# Editing a minibinder against CheD

The target is a probable chemoreceptor glutamine deamidase, CheD, from unclassified Lachnospiraceae.

Target sequence: MATFTISELESMIVVNMGDYKTARGEKKLMTKDLGSCIGVALRDPHTGVGGLLHVMLPYHSTTNKEHFVAAKYADTGLDEMISSLVQQGAKRNHLVAKIAGGAHMIRCEQIPESSDISSRNVNAVKQKLAELQIPLLASDVGEYFPRTVVFEPGSGTFRILTPGKAERTI

Starting 84-residue binder: FKYLLKALKAKNFDDFMEKYKNASDKDRDDLMDELIDIFFDLDEDGSGLKENYEAIKEFIKDNKLDEEQKIVFKQILSFLKSQL

This is the structural model for those sequences.
């Protein structure tokens, strides 16, 4: 069971679904309710600049909107967050990643794993990271429980909280 | 939420299901993602997530859906549940 101090709560930047935020050093980024969605943490270990992205869908190609929210999709969300990190002093070739989420919130035996939205989100993020040549240092994905994550860019600490389970740090 | 379900039952949803049933596995994945994207856009600020979740559950219970329709709605429910 995770307990946040008042100081921690006041210092956290909340990342909503289909959004990303960036921070530096000891400033923490948090996102809640990672069911089928993926929390993607990126950082440059040398500068302590990092970000947290809450991916909702695998690919932007599924939207017909002229003006779409890039952060909703794994492909465009990662591109946008990386651009922001580089503008803040991160070096593109220093970036490393950790991810969490992609839970199966409702069991449906009729849905093949390859077509399950949670699995497709995990795979899209992993594929995009591989295309970008960004090392994936750790992951906590799948299963049947929701996750809340807290990311500290300076240390790279990625805390994973699930009700009724011991907190994990990856 | 009643209007959202009515919109899903409109001709556009029937057209979607026809495309879905006739699509390859890859195209089905893309169509499913498009539907989820549209569905969440119709749910304004996300204020009706619980109501939409319950309404879809009742719709599935109260209607004779074929297996593909059940798969589509269950995926939407899975996504909605993750945000509750």
């Amino acid at each position: 069971m995770a307990t946040f101090t008042i100081s921690e709560l006041e210092s956290m930047i909340v990342v909503n679904m289909g959004d990303y935020k960036t921070a530096r050093g000891e400033k923490k980024l948090m996102t809640k309710d990672l069911g089928s969605c993926i929390g993607v943490a990126l950082r440059d270990p040398h500068t302590g600049v990092g970000g947290l992205l809450h991916v909702m869908l695998p690919y932007h190609s599924t939207t017909n909107k002229e003006h779409f929210v890039a952060a909703k999709y794994a492909d465009t969300g990662l591109d946008e967050m990386i651009s922001s990190l580089v503008q803040q002093g991160a070096k593109r070739n220093h970036l490393v990643a950790k991810i969490a989420g992609g839970a199966h919130m409702i069991r449906c035996e009729q849905i093949p794993e390859s077509s399950d939205i949670s699995s497709r989100n995990v795979n899209a993020v992993k594929q995009k990271l591989a295309e970008l040549q960004i090392p994936l240092l750790a992951s906590d994905v799948g299963e049947y429980f929701p996750r809340t994550v807290v990311f500290e860019p300076g240390s790279g600490t990625f805390r994973i909280l699930t009700p009724g389970k011991a907190e994990r740090t990856i | 939420f009643k209007y959202l379900l009515k919109a899903l039952k409109a001709k556009n949803f029937d057209d979607f299901m026809e495309k879905y049933k006739n699509a390859s596995d890859k195209d089905r994945d893309d169509l499913m993602d498009e539907l989820i994207d549209i569905f969440f856009d119709l749910d304004e600020d996300g204020s009706g997530l619980k109501e939409n979740y319950e309404a879809i559950k009742e719709f599935i219970k109260d209607n004779k859906l074929d297996e593909e329709q059940k798969i589509v709605f269950k995926q939407i429910l899975s996504f909605l549940k993750s945000q509750l």

The binder rests two helices against a surface made mostly of loops. Helix 2 presents acidic side chains to the target's K65, K72 and R120, while helix 4 follows the target loop from M105 to I111. Both supply hydrophobic residues that meet the target's M56 and I117.

All structures and effects on binding here are computed, and none has been tested experimentally. Each trial edits the best design so far, called the template, and is compared with it.

## Trial 1

The edits are D to E at position 29 and L to E at position 77. D29 hydrogen-bonds to target S115 and forms a salt bridge with target R120, while L77 grazes target I106.

The pair comes out behind in the prediction, with no reliable placement of the binder. A longer acid may fit poorly at 29, or a charge may be unwelcome beside isoleucine.

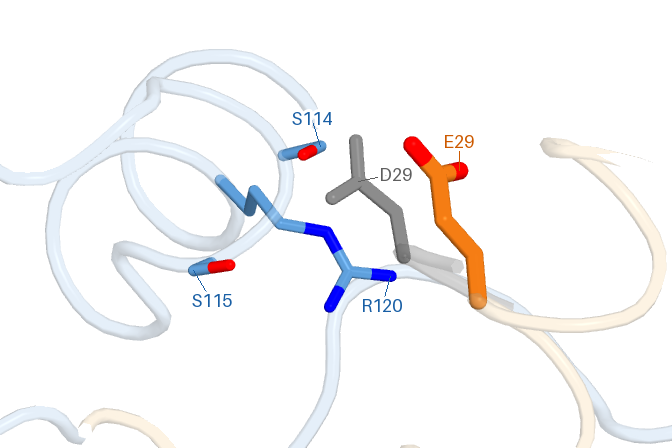
D to E at position 29 near target S115 and R120, with the old side chain gray, the new one orange and target residues blue. Each close-up shows one of several predicted models, with close polar atoms joined by dashes; the text follows the consensus of the predictions, so the two can differ.

## Trial 2

Next come D to Y at position 41 and L to W at position 77. D41 pairs with the target's K65 and K72, and L77 lies at the edge of its I106.

The prediction is essentially level, so the template stays. Y41 meets target H67 and W77 leans on target I106, perhaps offsetting the lost salt bridges and a lost hydrogen bond from binder S78.

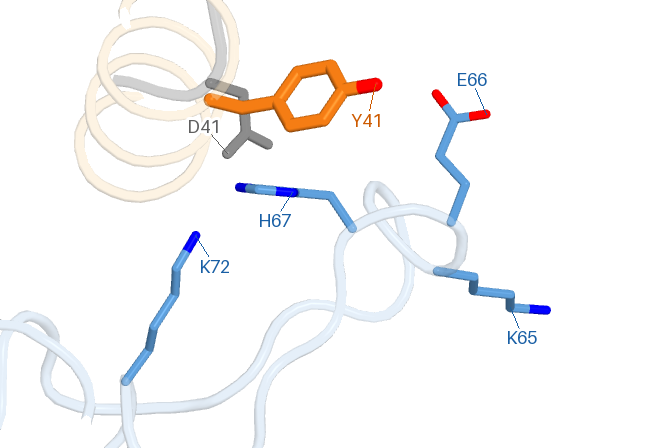
D to Y at position 41, with target K65, H67 and K72.

## Trial 3

The edit is S to N at position 78, where serine hydrogen-bonds to the backbone of target I106.

Little changes in silico, and serine stays. N78 keeps that bond and also reaches target D116 and the M105 backbone. Extra hydrogen bonds may gain little when they replace bonds to water.

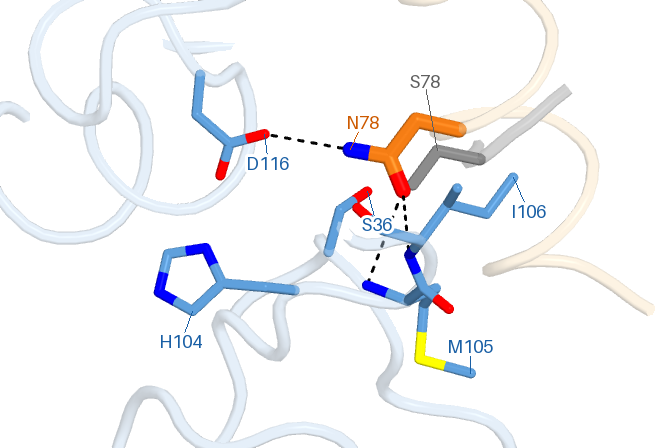
S to N at position 78, with target M105, I106 and D116.

## Trial 4

This trial combines K to Y at position 81 with S to R at position 82. K81 lies along the target's M105 and I106, and S82 against its G35 and M105.

The modelled interface deteriorates, and the binder's position becomes uncertain. Arginine may be too large to sit against target G35, though tyrosine could also be responsible.

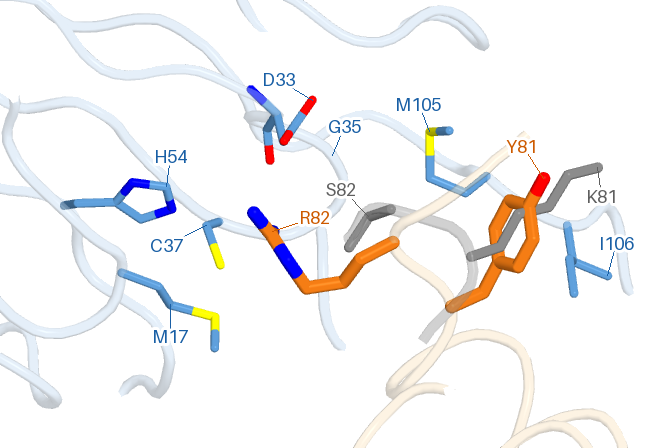
S to R at position 82 and K to Y at position 81, laid onto the template's pose near target G35, M105 and I106.

## Trial 5

The same pair, flanking target M105, now takes K to V at position 81 and S to T at position 82.

This variant underperforms in silico and yields no dependable binding arrangement. Both new residues branch close to the backbone, which can strain a helix and might crowd the target.

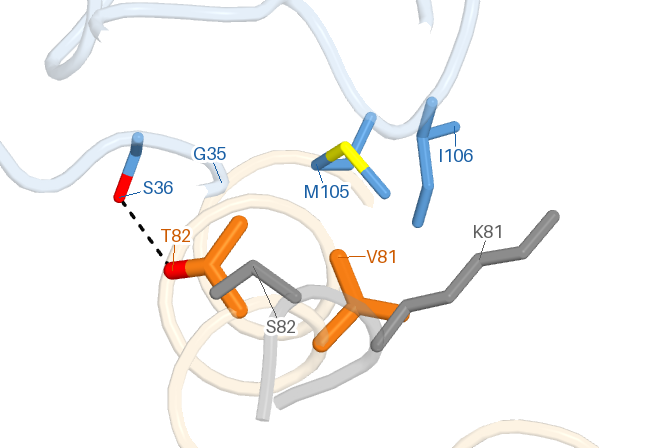
S to T at position 82 and K to V at position 81, with target G35, M105 and I106.

## Trial 6

The edits are D to E at position 41 and Q to K at position 75. D41 bridges to the target's K65 and K72, and Q75 rests on its I111.

The prediction puts the variant behind, without settling how it docks. Since position 41 keeps its charge, the new lysine beside a hydrophobic patch is a plausible but unproven cause.

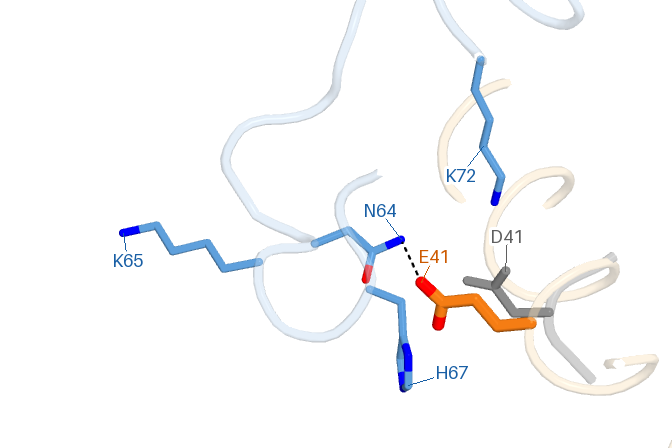
D to E at position 41, with target K65 and K72.

## Trial 7

The edit is S to G at position 82, removing the side chain that contacts the target's G35 and M105.

Glycine comes out ahead in the prediction and enters the template. It only brushes the target's D33, G35 and M105, while binder S78 switches its backbone partner from target I106 to H104. Space here seems tight, consistent with the arginine and threonine variants.

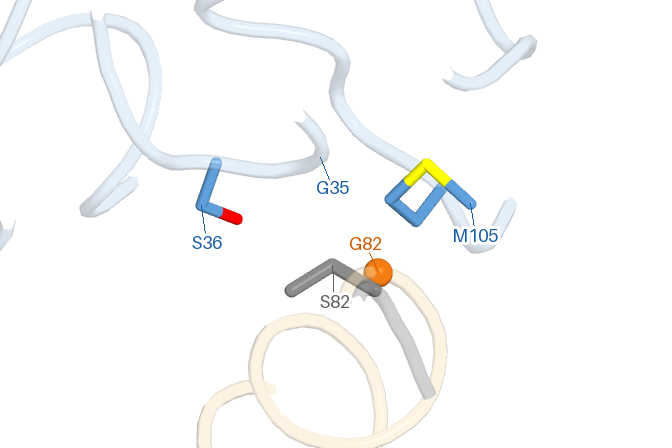
S to G at position 82, with target G35, S36 and M105.

## Trial 8

The edit is Q to N at position 75. In the current template, glutamine touches target I111 and hydrogen-bonds to the backbone of target I117.

The variant underperforms in silico. N75 merely skims the target's I111, D116 and I117, suggesting that the shorter amide spans this gap less well.

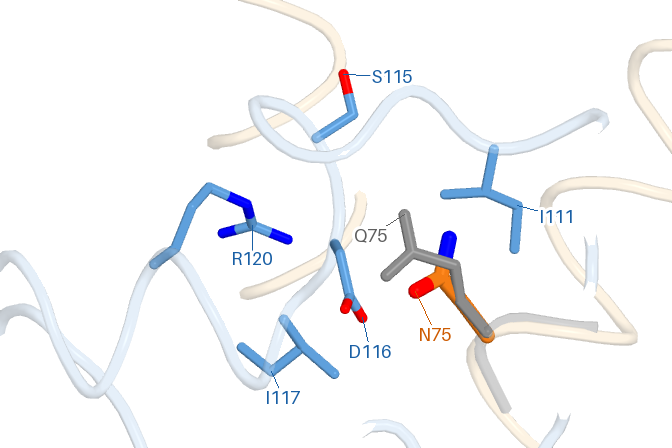
Q to N at position 75, with target I111, D116 and I117.

## Trial 9

The edit is F to H at position 40, whose ring sits against the target's M17 and M56.

The modelled interface deteriorates sharply, leaving no trustworthy placement. Methionines make good partners for a nonpolar aromatic ring, and the smaller, more polar histidine probably serves them poorly.

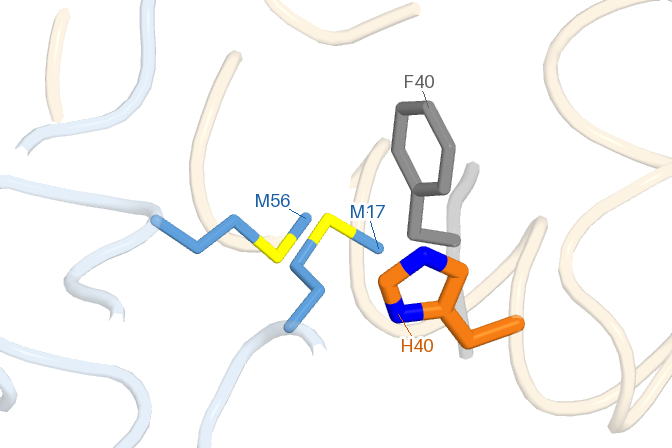
F to H at position 40, laid onto the template's pose beside target M17 and M56.

## Trial 10

This trial pairs D to N at position 37 with F to N at position 79. D37 touches target L57, hydrogen-bonds to target T62 and Y73, and forms a salt bridge with target K72. F79 nestles among the target's S36, C37, M56 and I117.

The result falls far behind in the prediction, and the docking is unresolved. Losing the large hydrophobic ring is a likely cause, though neither edit is tested alone.

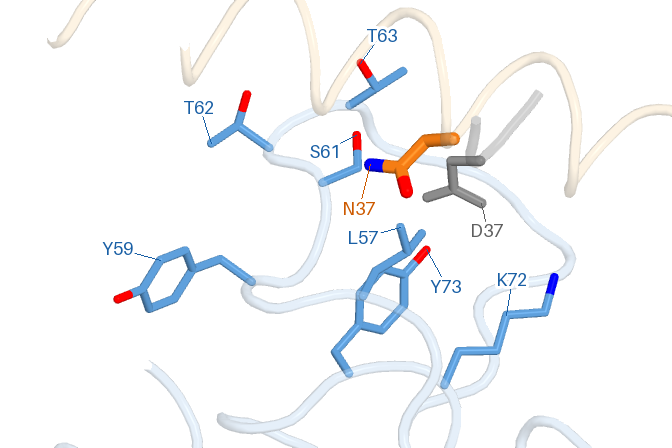
D to N at position 37, with target L57, T62, K72 and Y73.

## Trial 11

Charges trade places through E to K at position 67 and K to E at position 74. E67 just reaches target Q110, and K74 lies against target C108.

The modelled interface improves, and both edits are carried forward. K67 now rests on target Q110, while E74 keeps the contact with target C108. Binder I71 also gains that cysteine, and S78 regains its bond to target I106, although Q75 loses its backbone bond. Helix 4 may sit better along the loop, but neither edit can be credited separately.

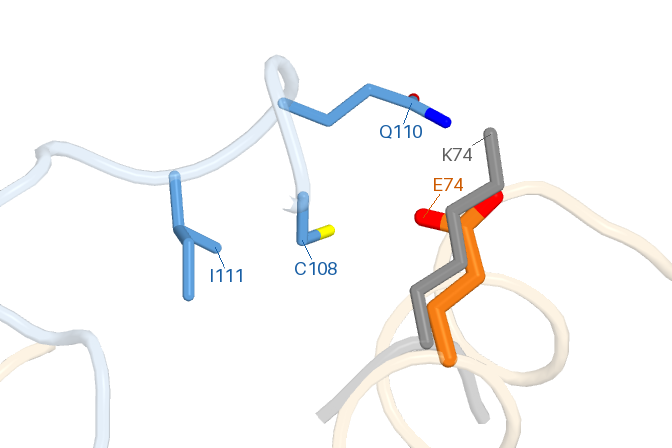
K to E at position 74, with target C108, Q110 and I111.

## Trial 12

The edits are D to S at position 33 and K to E at position 70. Binder D33 touches the target's P58 and T62 and pairs with its R120, while K70 grazes its Q110.

This design underperforms badly in silico. The binder shifts, leaving S33 loosely near the target's L57, K72 and Y73, and E70 without a stable partner. Binder D41 also loses its bridge to target K65. The link to target R120 may have held helix 2 in register.

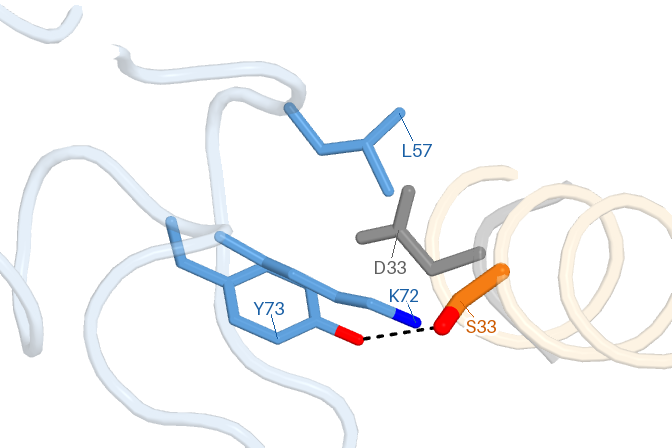
D to S at position 33, with the old binder laid onto the new pose near target L57, K72 and Y73.

## Trial 13

Here D to N at position 33 accompanies D to N at position 41. These aspartates pair with the target's R120 and with its K65 and K72, respectively.

The variant lands far behind in the prediction and has no convincing placement. Asparagine preserves size but removes charge, pointing to electrostatics. Since an earlier variant tolerated tyrosine at 41, position 33 looks the more sensitive.

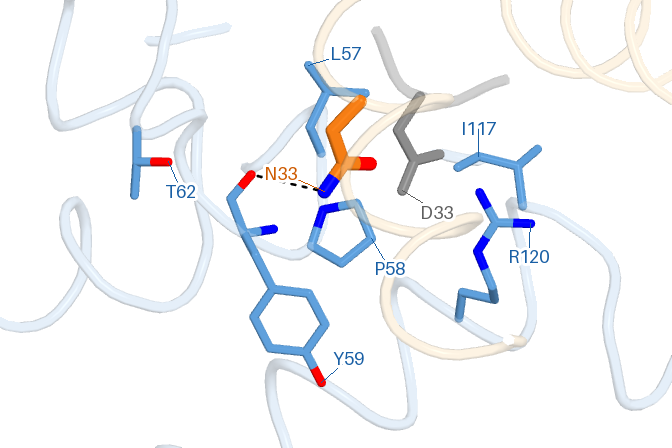
D to N at position 33, with target P58, T62 and R120.

## Trial 14

The edits are E to K at position 34 and Y to M at position 53, in helix 3. E34 lightly touches target T62, as Y53 does target I106.

The modelled interface deteriorates greatly. K34 lies against target T62, M53 makes no lasting target contact, and binder I71 loses target C108, while Q75 and S78 gain backbone bonds. These contacts do not explain so large a drop.

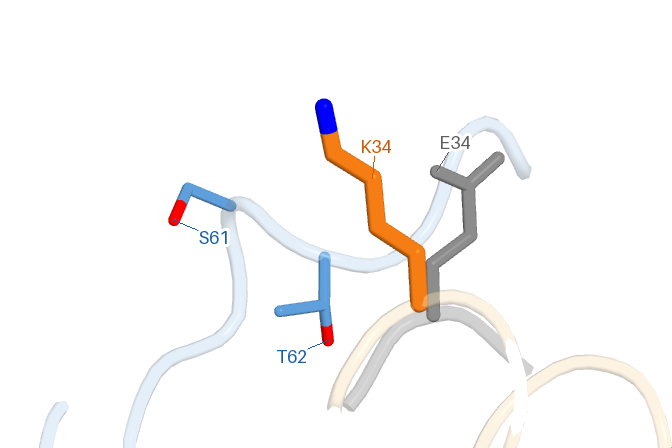
E to K at position 34, with target S61 and T62.

## Trial 15

This trial joins F to M at position 13 with D to Q at position 37. F13, in helix 1, makes no persistent target contact. D37 meets the target's L57, K72 and Y73.

The pair outperforms the template in silico and replaces it. M13 stays off the interface. Q37 gives up the salt bridge to target K72 but keeps the target's L57 and Y73 and adds a hydrogen bond to its T63. Binder D30 and L77 gain contacts, while D29 and D41 lose some. Glutamine's reach may help, though an indirect effect of M13 remains possible.

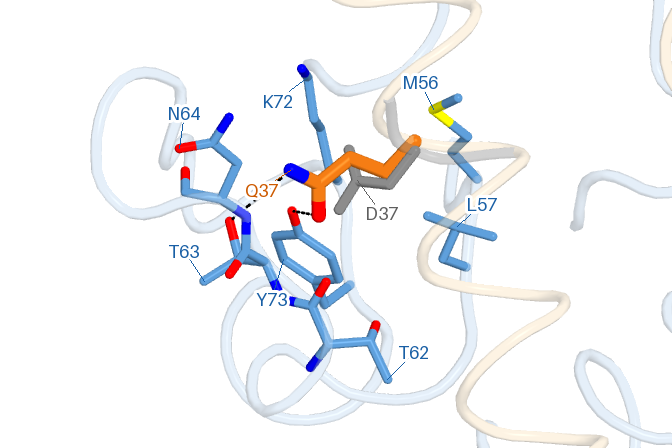
D to Q at position 37, with target L57, T63, K72 and Y73.

## Trial 16

The edit is D to L at position 29, where aspartate forms a salt bridge with target R120.

Leucine comes out behind in the prediction. It touches the target's S115 and R120 but cannot pair with the charge, and binder Q37 loses target T63. This site appears to prefer a short acid.

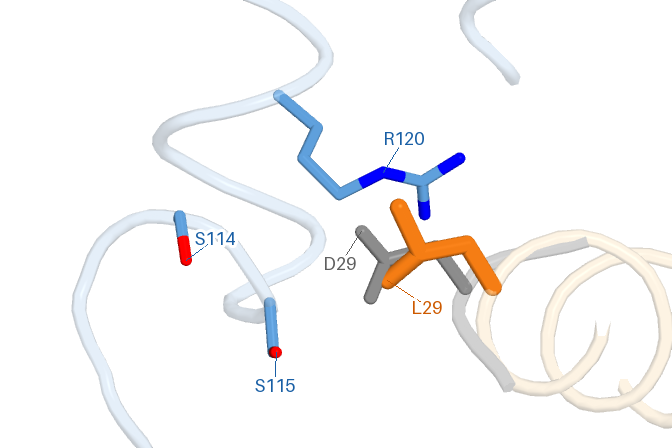
D to L at position 29, with target S115 and R120.

## Trial 17

Q to N at position 75 returns on the updated template, where glutamine contacts target I111 and the I117 backbone.

Again the modelled interface deteriorates. N75 hydrogen-bonds to the backbones of target S115 and I117 but leaves I111, and binder K67 and I71 lose contacts along the same loop. The longer side chain probably helps seat helix 4.

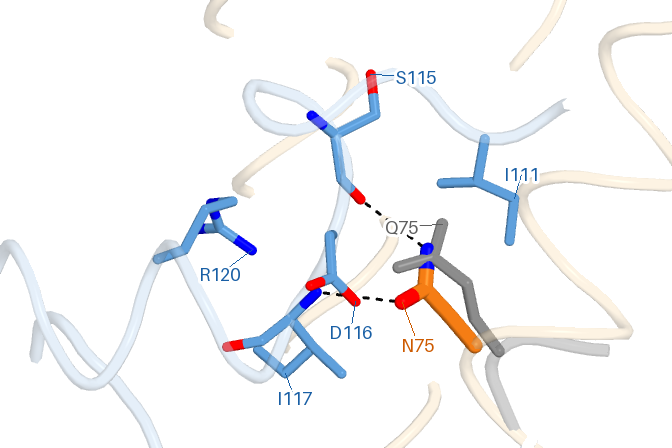
Q to N at position 75, with target I111, S115 and I117.

## Trial 18

F to H at position 40 is also revisited, with the phenylalanine still against the target's M17 and M56.

The variant underperforms by a wide margin in silico and cannot be placed reliably. The apparent need for a nonpolar ring persists despite the edits elsewhere.

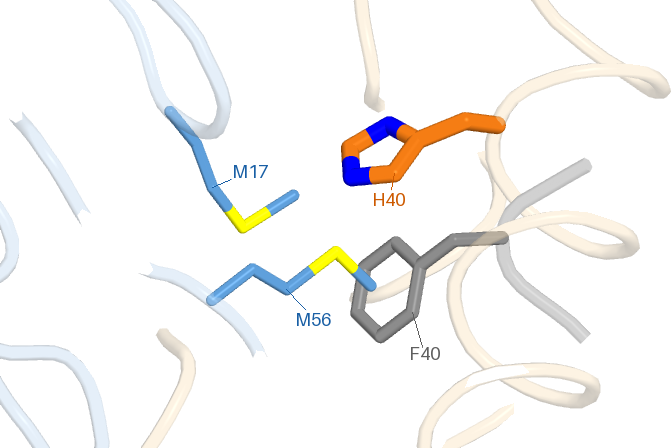
F to H at position 40, laid onto the template's pose with target M17 and M56.

## What this target wants

The best design comes from trial 15 and carries M13, Q37, K67, E74 and G82. It comes out far ahead of the start in the prediction, with a confidently modelled interface.

Final sequence: FKYLLKALKAKNMDDFMEKYKNASDKDRDDLMDELIQIFFDLDEDGSGLKENYEAIKEFIKDNKLDKEQKIVFEQILSFLKGQL

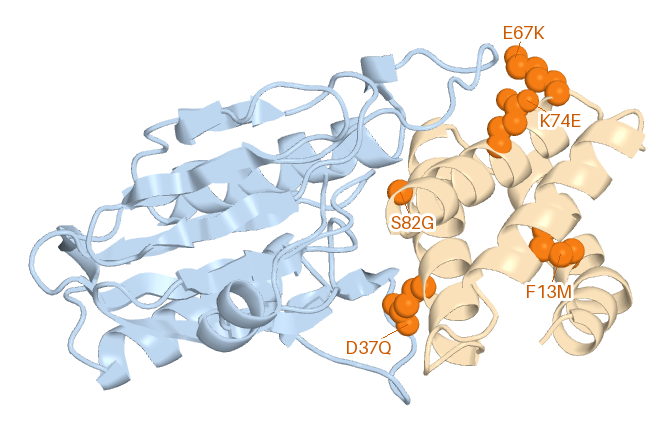
The final complex, with the target pale blue, the binder pale orange and side chains that differ from the start as orange spheres.

The predictions favor a hydrophobic center, with binder F40 against the target's methionines and, on less direct evidence, F79 beside it. Around that center they favor aspartates at binder positions 29 and 33 facing target R120, and glutamine at 37 reaching target T63 and Y73.

On helix 4, they favor glycine at 82, the full length of glutamine at 75, and K67 together with E74. Position 78 accepts serine or asparagine for bonding to the target's backbone.

They weigh against polar replacements for F40 and F79, bulk at 82, a shorter amide at 75 and removal of the charges facing target R120. The variant with K34 and M53 is also disfavored, for reasons the contacts leave open.